Researcher: What is the starting design, and how does it sit on its target, an SCP2 domain-containing protein from Saccharomycetales?

Target: MSFKTTAPLNGLAKALESDKALRSSSIKQADSVIQFVVKNKEGETKAWKLDLKEAGTLKEISEPSDADISIAVKDADLNKLINGKTSAQKLFMSGKLKVKGNVMKAAIVEKILQKAKPPKAKL

Starting minibinder, 82 residues: SDEEELEERLEEMYYALLAAQQKLEESTSRRERRQIVKDARKEFKRIVSKAPPSHKKRARRYERYVLKALEEYREQVRKRKD

A model of the two together, with the target as the first chain:
Amino acid sequence: MSFKTTAPLNGLAKALESDKALRSSSIKQADSVIQFVVKNKEGETKAWKLDLKEAGTLKEISEPSDADISIAVKDADLNKLINGKTSAQKLFMSGKLKVKGNVMKAAIVEKILQKAKPPKAKL
Amino acid sequence: SDEEELEERLEEMYYALLAAQQKLEESTSRRERRQIVKDARKEFKRIVSKAPPSHKKRARRYERYVLKALEEYREQVRKRKD
């Protein structure tokens, strides 16, 4: 079971937990509860809830619940999005980003997801 | 190329979708929301008619995709405002 996006998403979860400025600005920008279903090339799925309405948290979840925006995407495509190698617009235009909800907010979420950086080793 | 022309039409529909969703967010009545979707549907059809013949099927597939996204958003807005 391999997901390229687990590590960067866990990193973003920790950043949201520890960085009040990031948490507050992300809530202000998105003002939404976003749910992701990420599918790997083996056909396995992993779900995440990004609460940018009140809590400012990102958590892996076992089953979908209420969300303002629901996104279904392949792990490889989400990884490219996080790394800035594609955009929410390009993925949506190619049918690779399945969005229920406000599509403009998917573009806002892109910028927040791009803050999902692995910790850097200092030299 | 026909692929680049298709991409421009898809982009045109993408921005038409964004504009329609914004109008829905600002809407104040069920009748207004119905008209917004009706107008957007006509705009999507107009854009699809400009797609190259070699890619017309892909353009129609995308048309259904953006219309579904728009209608789902209308329902979300209705629930929030009703």

Modeller: Every structure and binding verdict here comes from computation rather than experiment. The binder presents helices 1 and 3. Its Y14, L17, L18, Y62 and Y65 cover a hydrophobic patch formed by target F92, M93, V103 and M104. Binder E11 and Y15 hydrogen-bond to target Q89, while binder Q21 and Y73 meet the target loop at G101 and N102.

Researcher: If L10Q+Q21A+Y73E goes into the binder, is the complex more or less stable?

Modeller: Far less stable, by prediction, so the start remains our baseline. Binder Q21 hydrogen-bonds to the backbone of target G101 and V103, binder Y73 rests against target G101 and N102, and binder L10 grazes target M93. The variant cannot be placed reliably. Losing the loop contacts is a plausible cause, but no mutation is isolated.

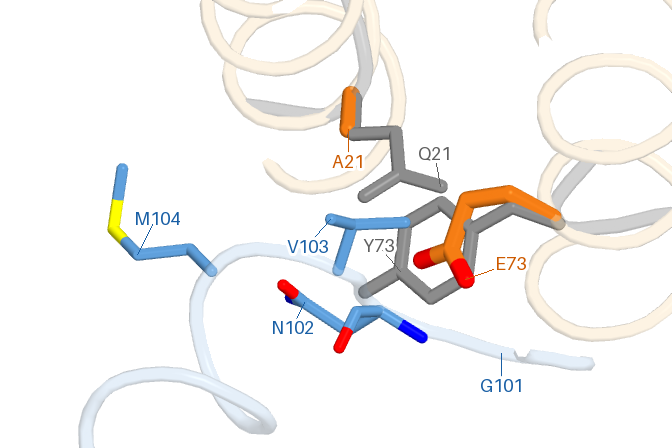
Q21A and Y73E, laid onto the earlier pose near target G101, N102, V103 and M104, with old side chains gray, new ones orange and target residues blue. In every panel, a dashed line is a polar contact in that particular model; the text goes by what most predictions agree on, which may be fewer bonds.

Researcher: Does Y62F make this a better binder?

Modeller: Yes, a far better one in the predictions, and it becomes the baseline. Both rings sit on helix 3 against target F92 and M93. Only the hydroxyl goes, which suggests that a polar group is costly beside these nonpolar side chains.

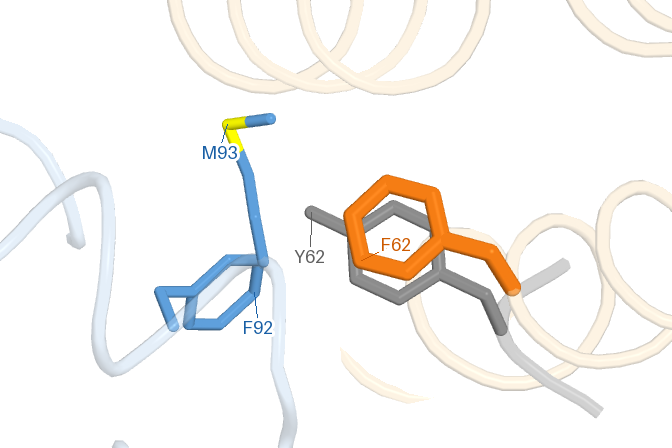
Y62F beside target F92 and M93.

Researcher: How does binding shift if the binder takes on R31K?

Modeller: It is not expected to shift, so R31 stays. Neither side chain at this helix 2 position keeps contact with the target. Binder V66 gains contact with target F92, without evident benefit.

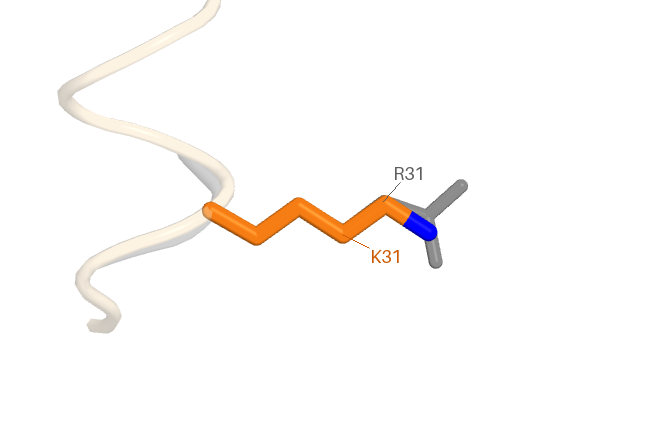
R31K, with no target residue near enough to draw.

Researcher: Does L17I hurt the binder's grip?

Modeller: No, predicted binding holds steady, and the baseline keeps L17. This helix 1 leucine lies against target F92, whereas isoleucine only brushes target F92 and V103. Binder V66 again meets target F92, perhaps compensating.

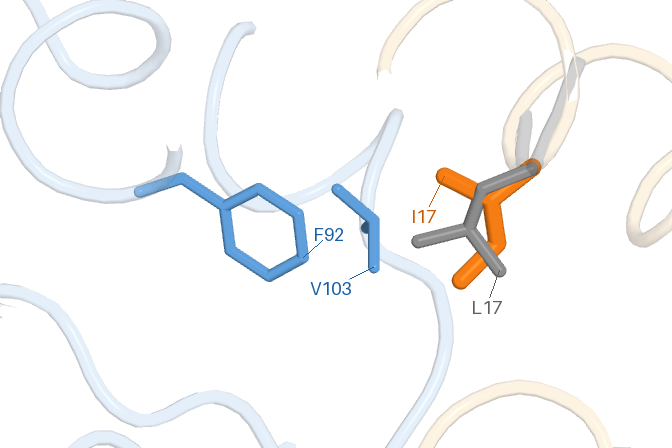
L17I near target F92 and V103.

Researcher: How does Y65T change engagement with the target?

Modeller: It strengthens modelled engagement and joins the baseline. The helix 3 tyrosine contacts target F92, G95 and K98 and hydrogen-bonds to the backbone of target L97. Threonine keeps only target F92, and binder Q21 stops packing against target V103. These losses do not explain the gain.

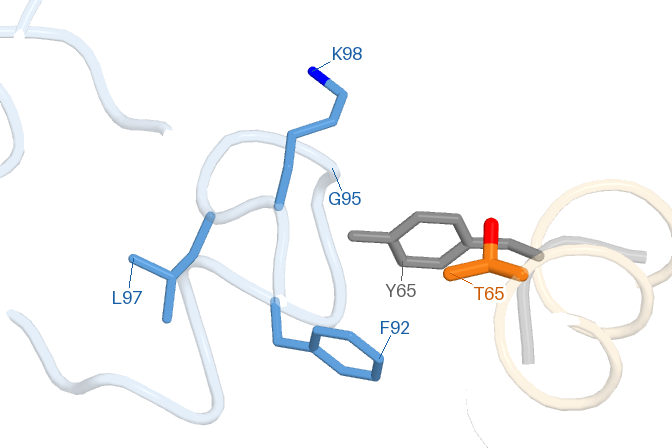
Y65T with target F92, G95, L97 and K98.

Researcher: With L18A, is the complex more or less stable?

Modeller: About equally stable, as computed, so this step is not kept. The helix 1 leucine reaches target V103 and M104, while alanine reaches only the latter. Binder Y14 also loses target M93. A bulky side chain seems dispensable at binder position 18.

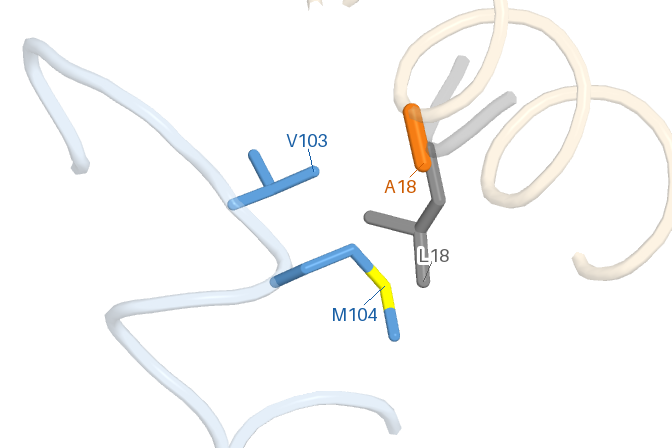
L18A beside target V103 and M104.

Researcher: Does L10M make it a better binder?

Modeller: No, it is predicted to be much the same, and L10 stays. Methionine on helix 1 settles against target M93, which leucine only skims, but the closer contact brings no clear advantage.

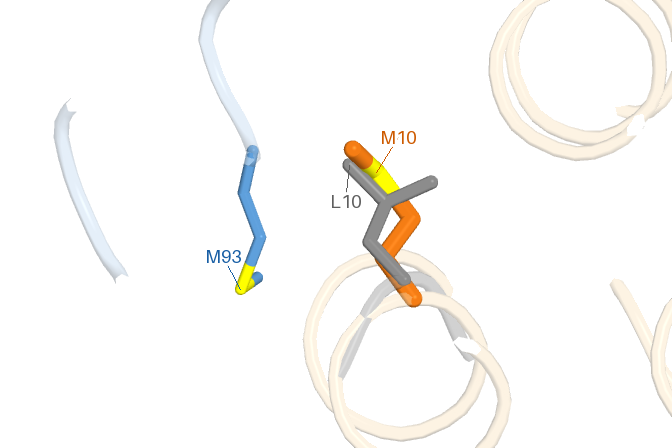
L10M next to target M93.

Researcher: How does binding shift with F62Y?

Modeller: It is expected to weaken sharply, so F62 stays. The ring still meets target F92 and M93, though binder Y15 loses its packing against target Q89. This reversal supports the idea that the hydroxyl suits the patch poorly, now with binder T65 present too.

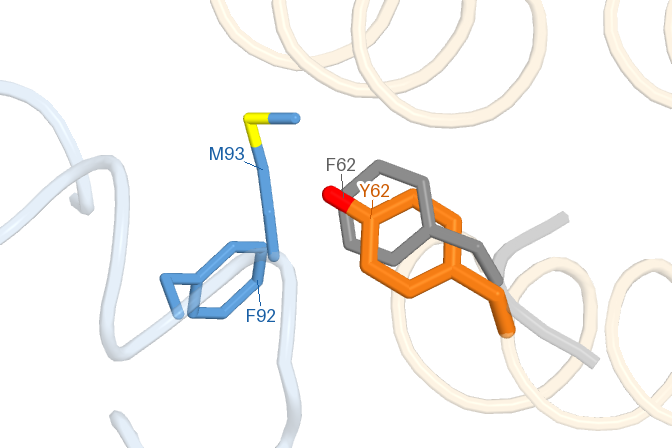
F62Y beside target F92 and M93.

Researcher: Does the Q21M variant hurt the grip?

Modeller: No, computed binding holds, and the baseline keeps Q21. Methionine on helix 1 gives up the hydrogen bonds to the target's G101 and V103 backbone, keeps target N102 and packs against target V103. Nonpolar contact may offset the lost bonds.

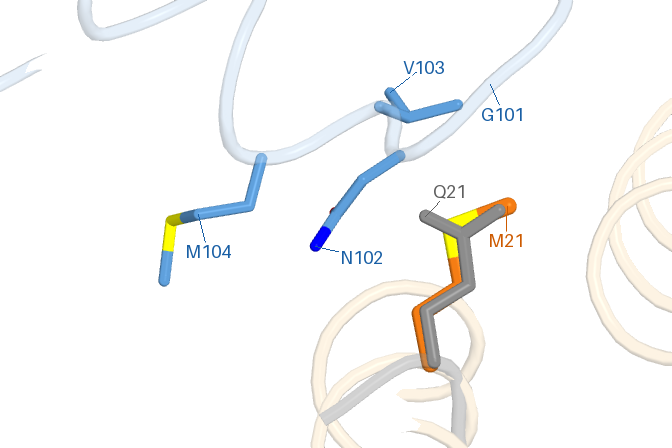
Q21M with target G101, N102, V103 and M104.

Researcher: How does E11A+V66L+E72D change engagement?

Modeller: It greatly weakens predicted engagement and is dropped. On helix 1, E11A trades a hydrogen bond to target Q89 for contact with target M93. On helix 3, V66L presses closer to target F92, while binder T65 loses that residue. E72D gives up a faint contact with target V99 and K100. The lost bond or crowding could be responsible, but this step cannot separate them.

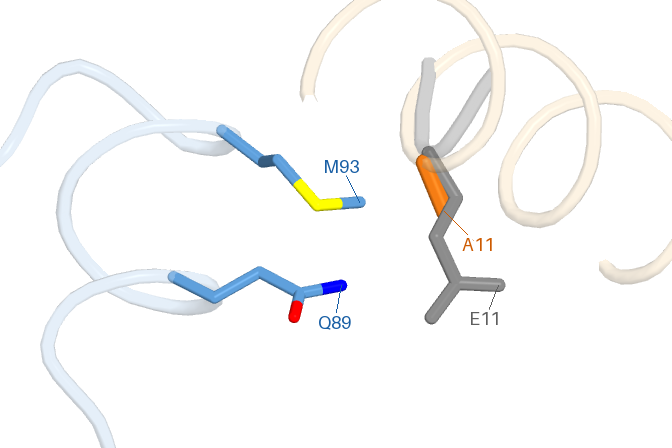
E11A near target Q89 and M93.

Researcher: If E7G+L17P+A69I goes in, is the complex more or less stable?

Modeller: Much less stable, by prediction, so the baseline stands. Beforehand, binder L17 lies against target F92 and V103, while binder E7 and A69 graze target M93 and V103, respectively. Afterwards, no dependable binding arrangement emerges. Proline and glycine may destabilize helix 1, and isoleucine may crowd the interface, but their shares are unknown.

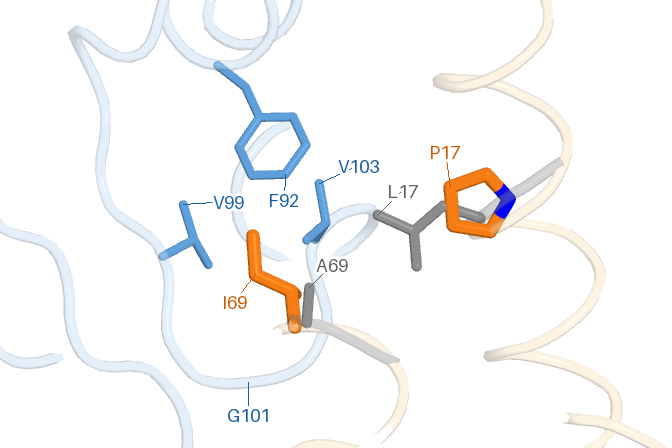
A69I and L17P, laid onto the earlier pose near target F92, V99, G101 and V103.

Researcher: Does L18E make this a better binder?

Modeller: No, a far worse one as modelled, and it is discarded. Glutamate keeps target M104 but loses target V103. Binder L10 gains target M93 as binder Y14 loses it, and binder Y15 stops packing against target Q89. Alanine loses target V103 harmlessly, so the likelier problem is charge beside a hydrophobic surface.

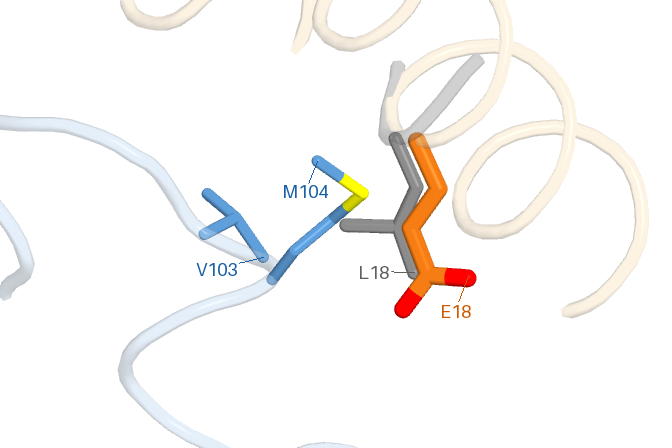
L18E beside target V103 and M104.

Researcher: How does binding shift if the binder takes on Y73T?

Modeller: It is predicted to weaken greatly, so Y73 stays. This helix 3 tyrosine covers target G101 and N102 and hydrogen-bonds to the latter. Threonine scarcely reaches either, and binder Q21 loses its bond to the target G101 backbone. The long aromatic side chain appears to support both helices' hold on the loop.

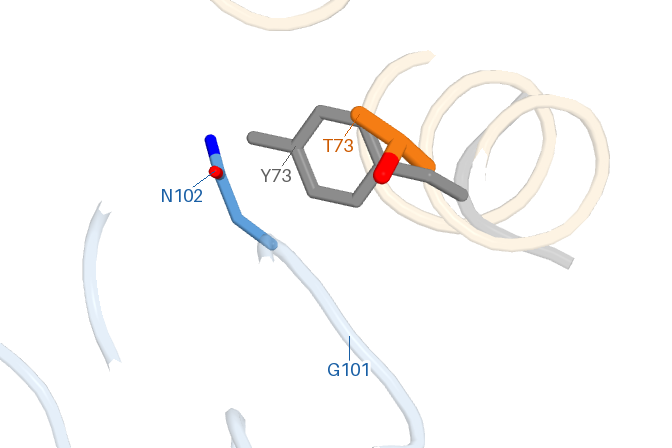
Y73T near target G101 and N102.

Researcher: Does L18A+P53K+A69T hurt the grip?

Modeller: No, it improves the predicted grip and becomes the baseline. Binder A18 keeps target M104 and loses target V103. Binder position 53, in a loop, has no lasting contact either way. On helix 3, T69 lightly touches target F92, V99, G101 and V103, where alanine brushes only the last. Binder L10 gains target M93, binder E72 gains target K100, and binder Y14 swaps target M93 for M104. L18A alone is neutral, which points to the other mutations or the combination.

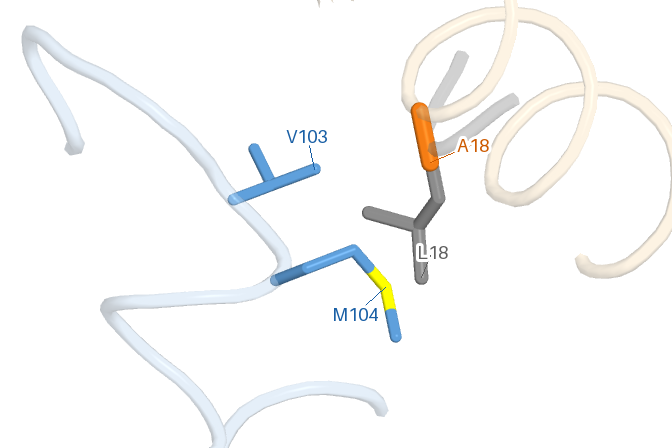
L18A with target V103 and M104.

Researcher: How does Y15V change engagement?

Modeller: It leaves computed engagement about unchanged, and Y15 stays. Valine on helix 1 loses the hydrogen bond to target Q89 and makes no steady contact, while binder Y14 loses target M104. That bond appears expendable.

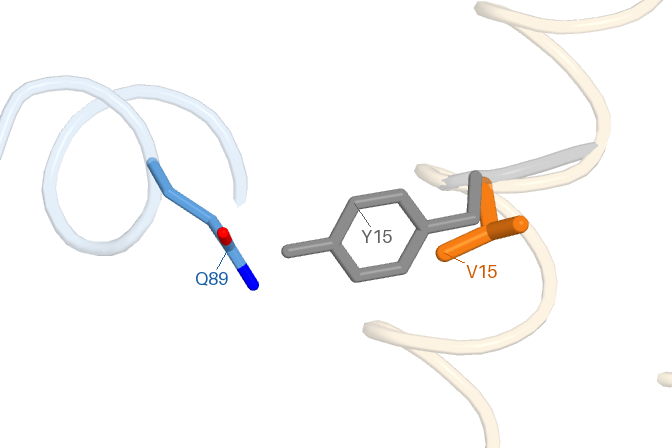
Y15V near target Q89.

Researcher: With A18L, is the complex more or less stable?

Modeller: About equally stable in the predictions, so A18 stays. Leucine regains target V103 alongside M104, binder Y73 hydrogen-bonds to target N102, and binder Y14 returns from target M104 to M93. This suggests the earlier gain comes from P53K, A69T or both.

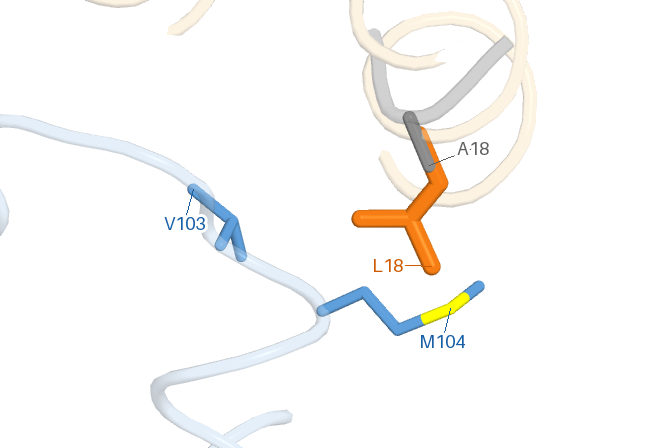
A18L beside target V103 and M104.

Researcher: Which design comes out best overall?

Modeller: The one carrying L18A+P53K+Y62F+Y65T+A69T. It is predicted to bind far better than the start, with a confidently modelled interface.

Final design: SDEEELEERLEEMYYALAAAQQKLEESTSRRERRQIVKDARKEFKRIVSKAPKSHKKRARRFERTVLKTLEEYREQVRKRKD

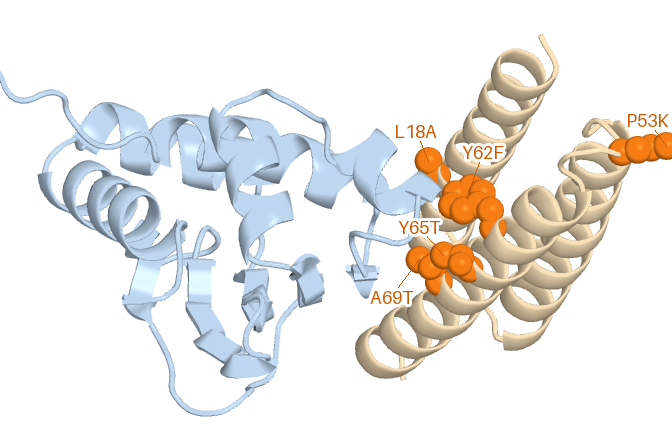
The final complex, with the target pale blue, the binder pale orange and side chains that differ from the start as orange spheres.

Researcher: What does this target want from a binder?

Modeller: The predictions favor nonpolar cover for target F92, M93, V103 and M104. On the binder, that means phenylalanine over tyrosine at 62, leucine or isoleucine at 17, and alanine or leucine at 18, with threonine preferred to tyrosine at 65. Binder Y14 spans this patch and binder Q76 bonds to the target D68 backbone, though neither is tested by mutation.

At the target's G101 and N102 loop, they favor binder Y73, with glutamine or methionine at binder position 21. Binder K53 and T69 are favored together, their separate roles unresolved.

They disfavor glutamate at binder position 18 and shortening Y73 to threonine. Helix breakers in helix 1 and the loss of binder E11 also look risky, although that evidence comes only from combined mutations.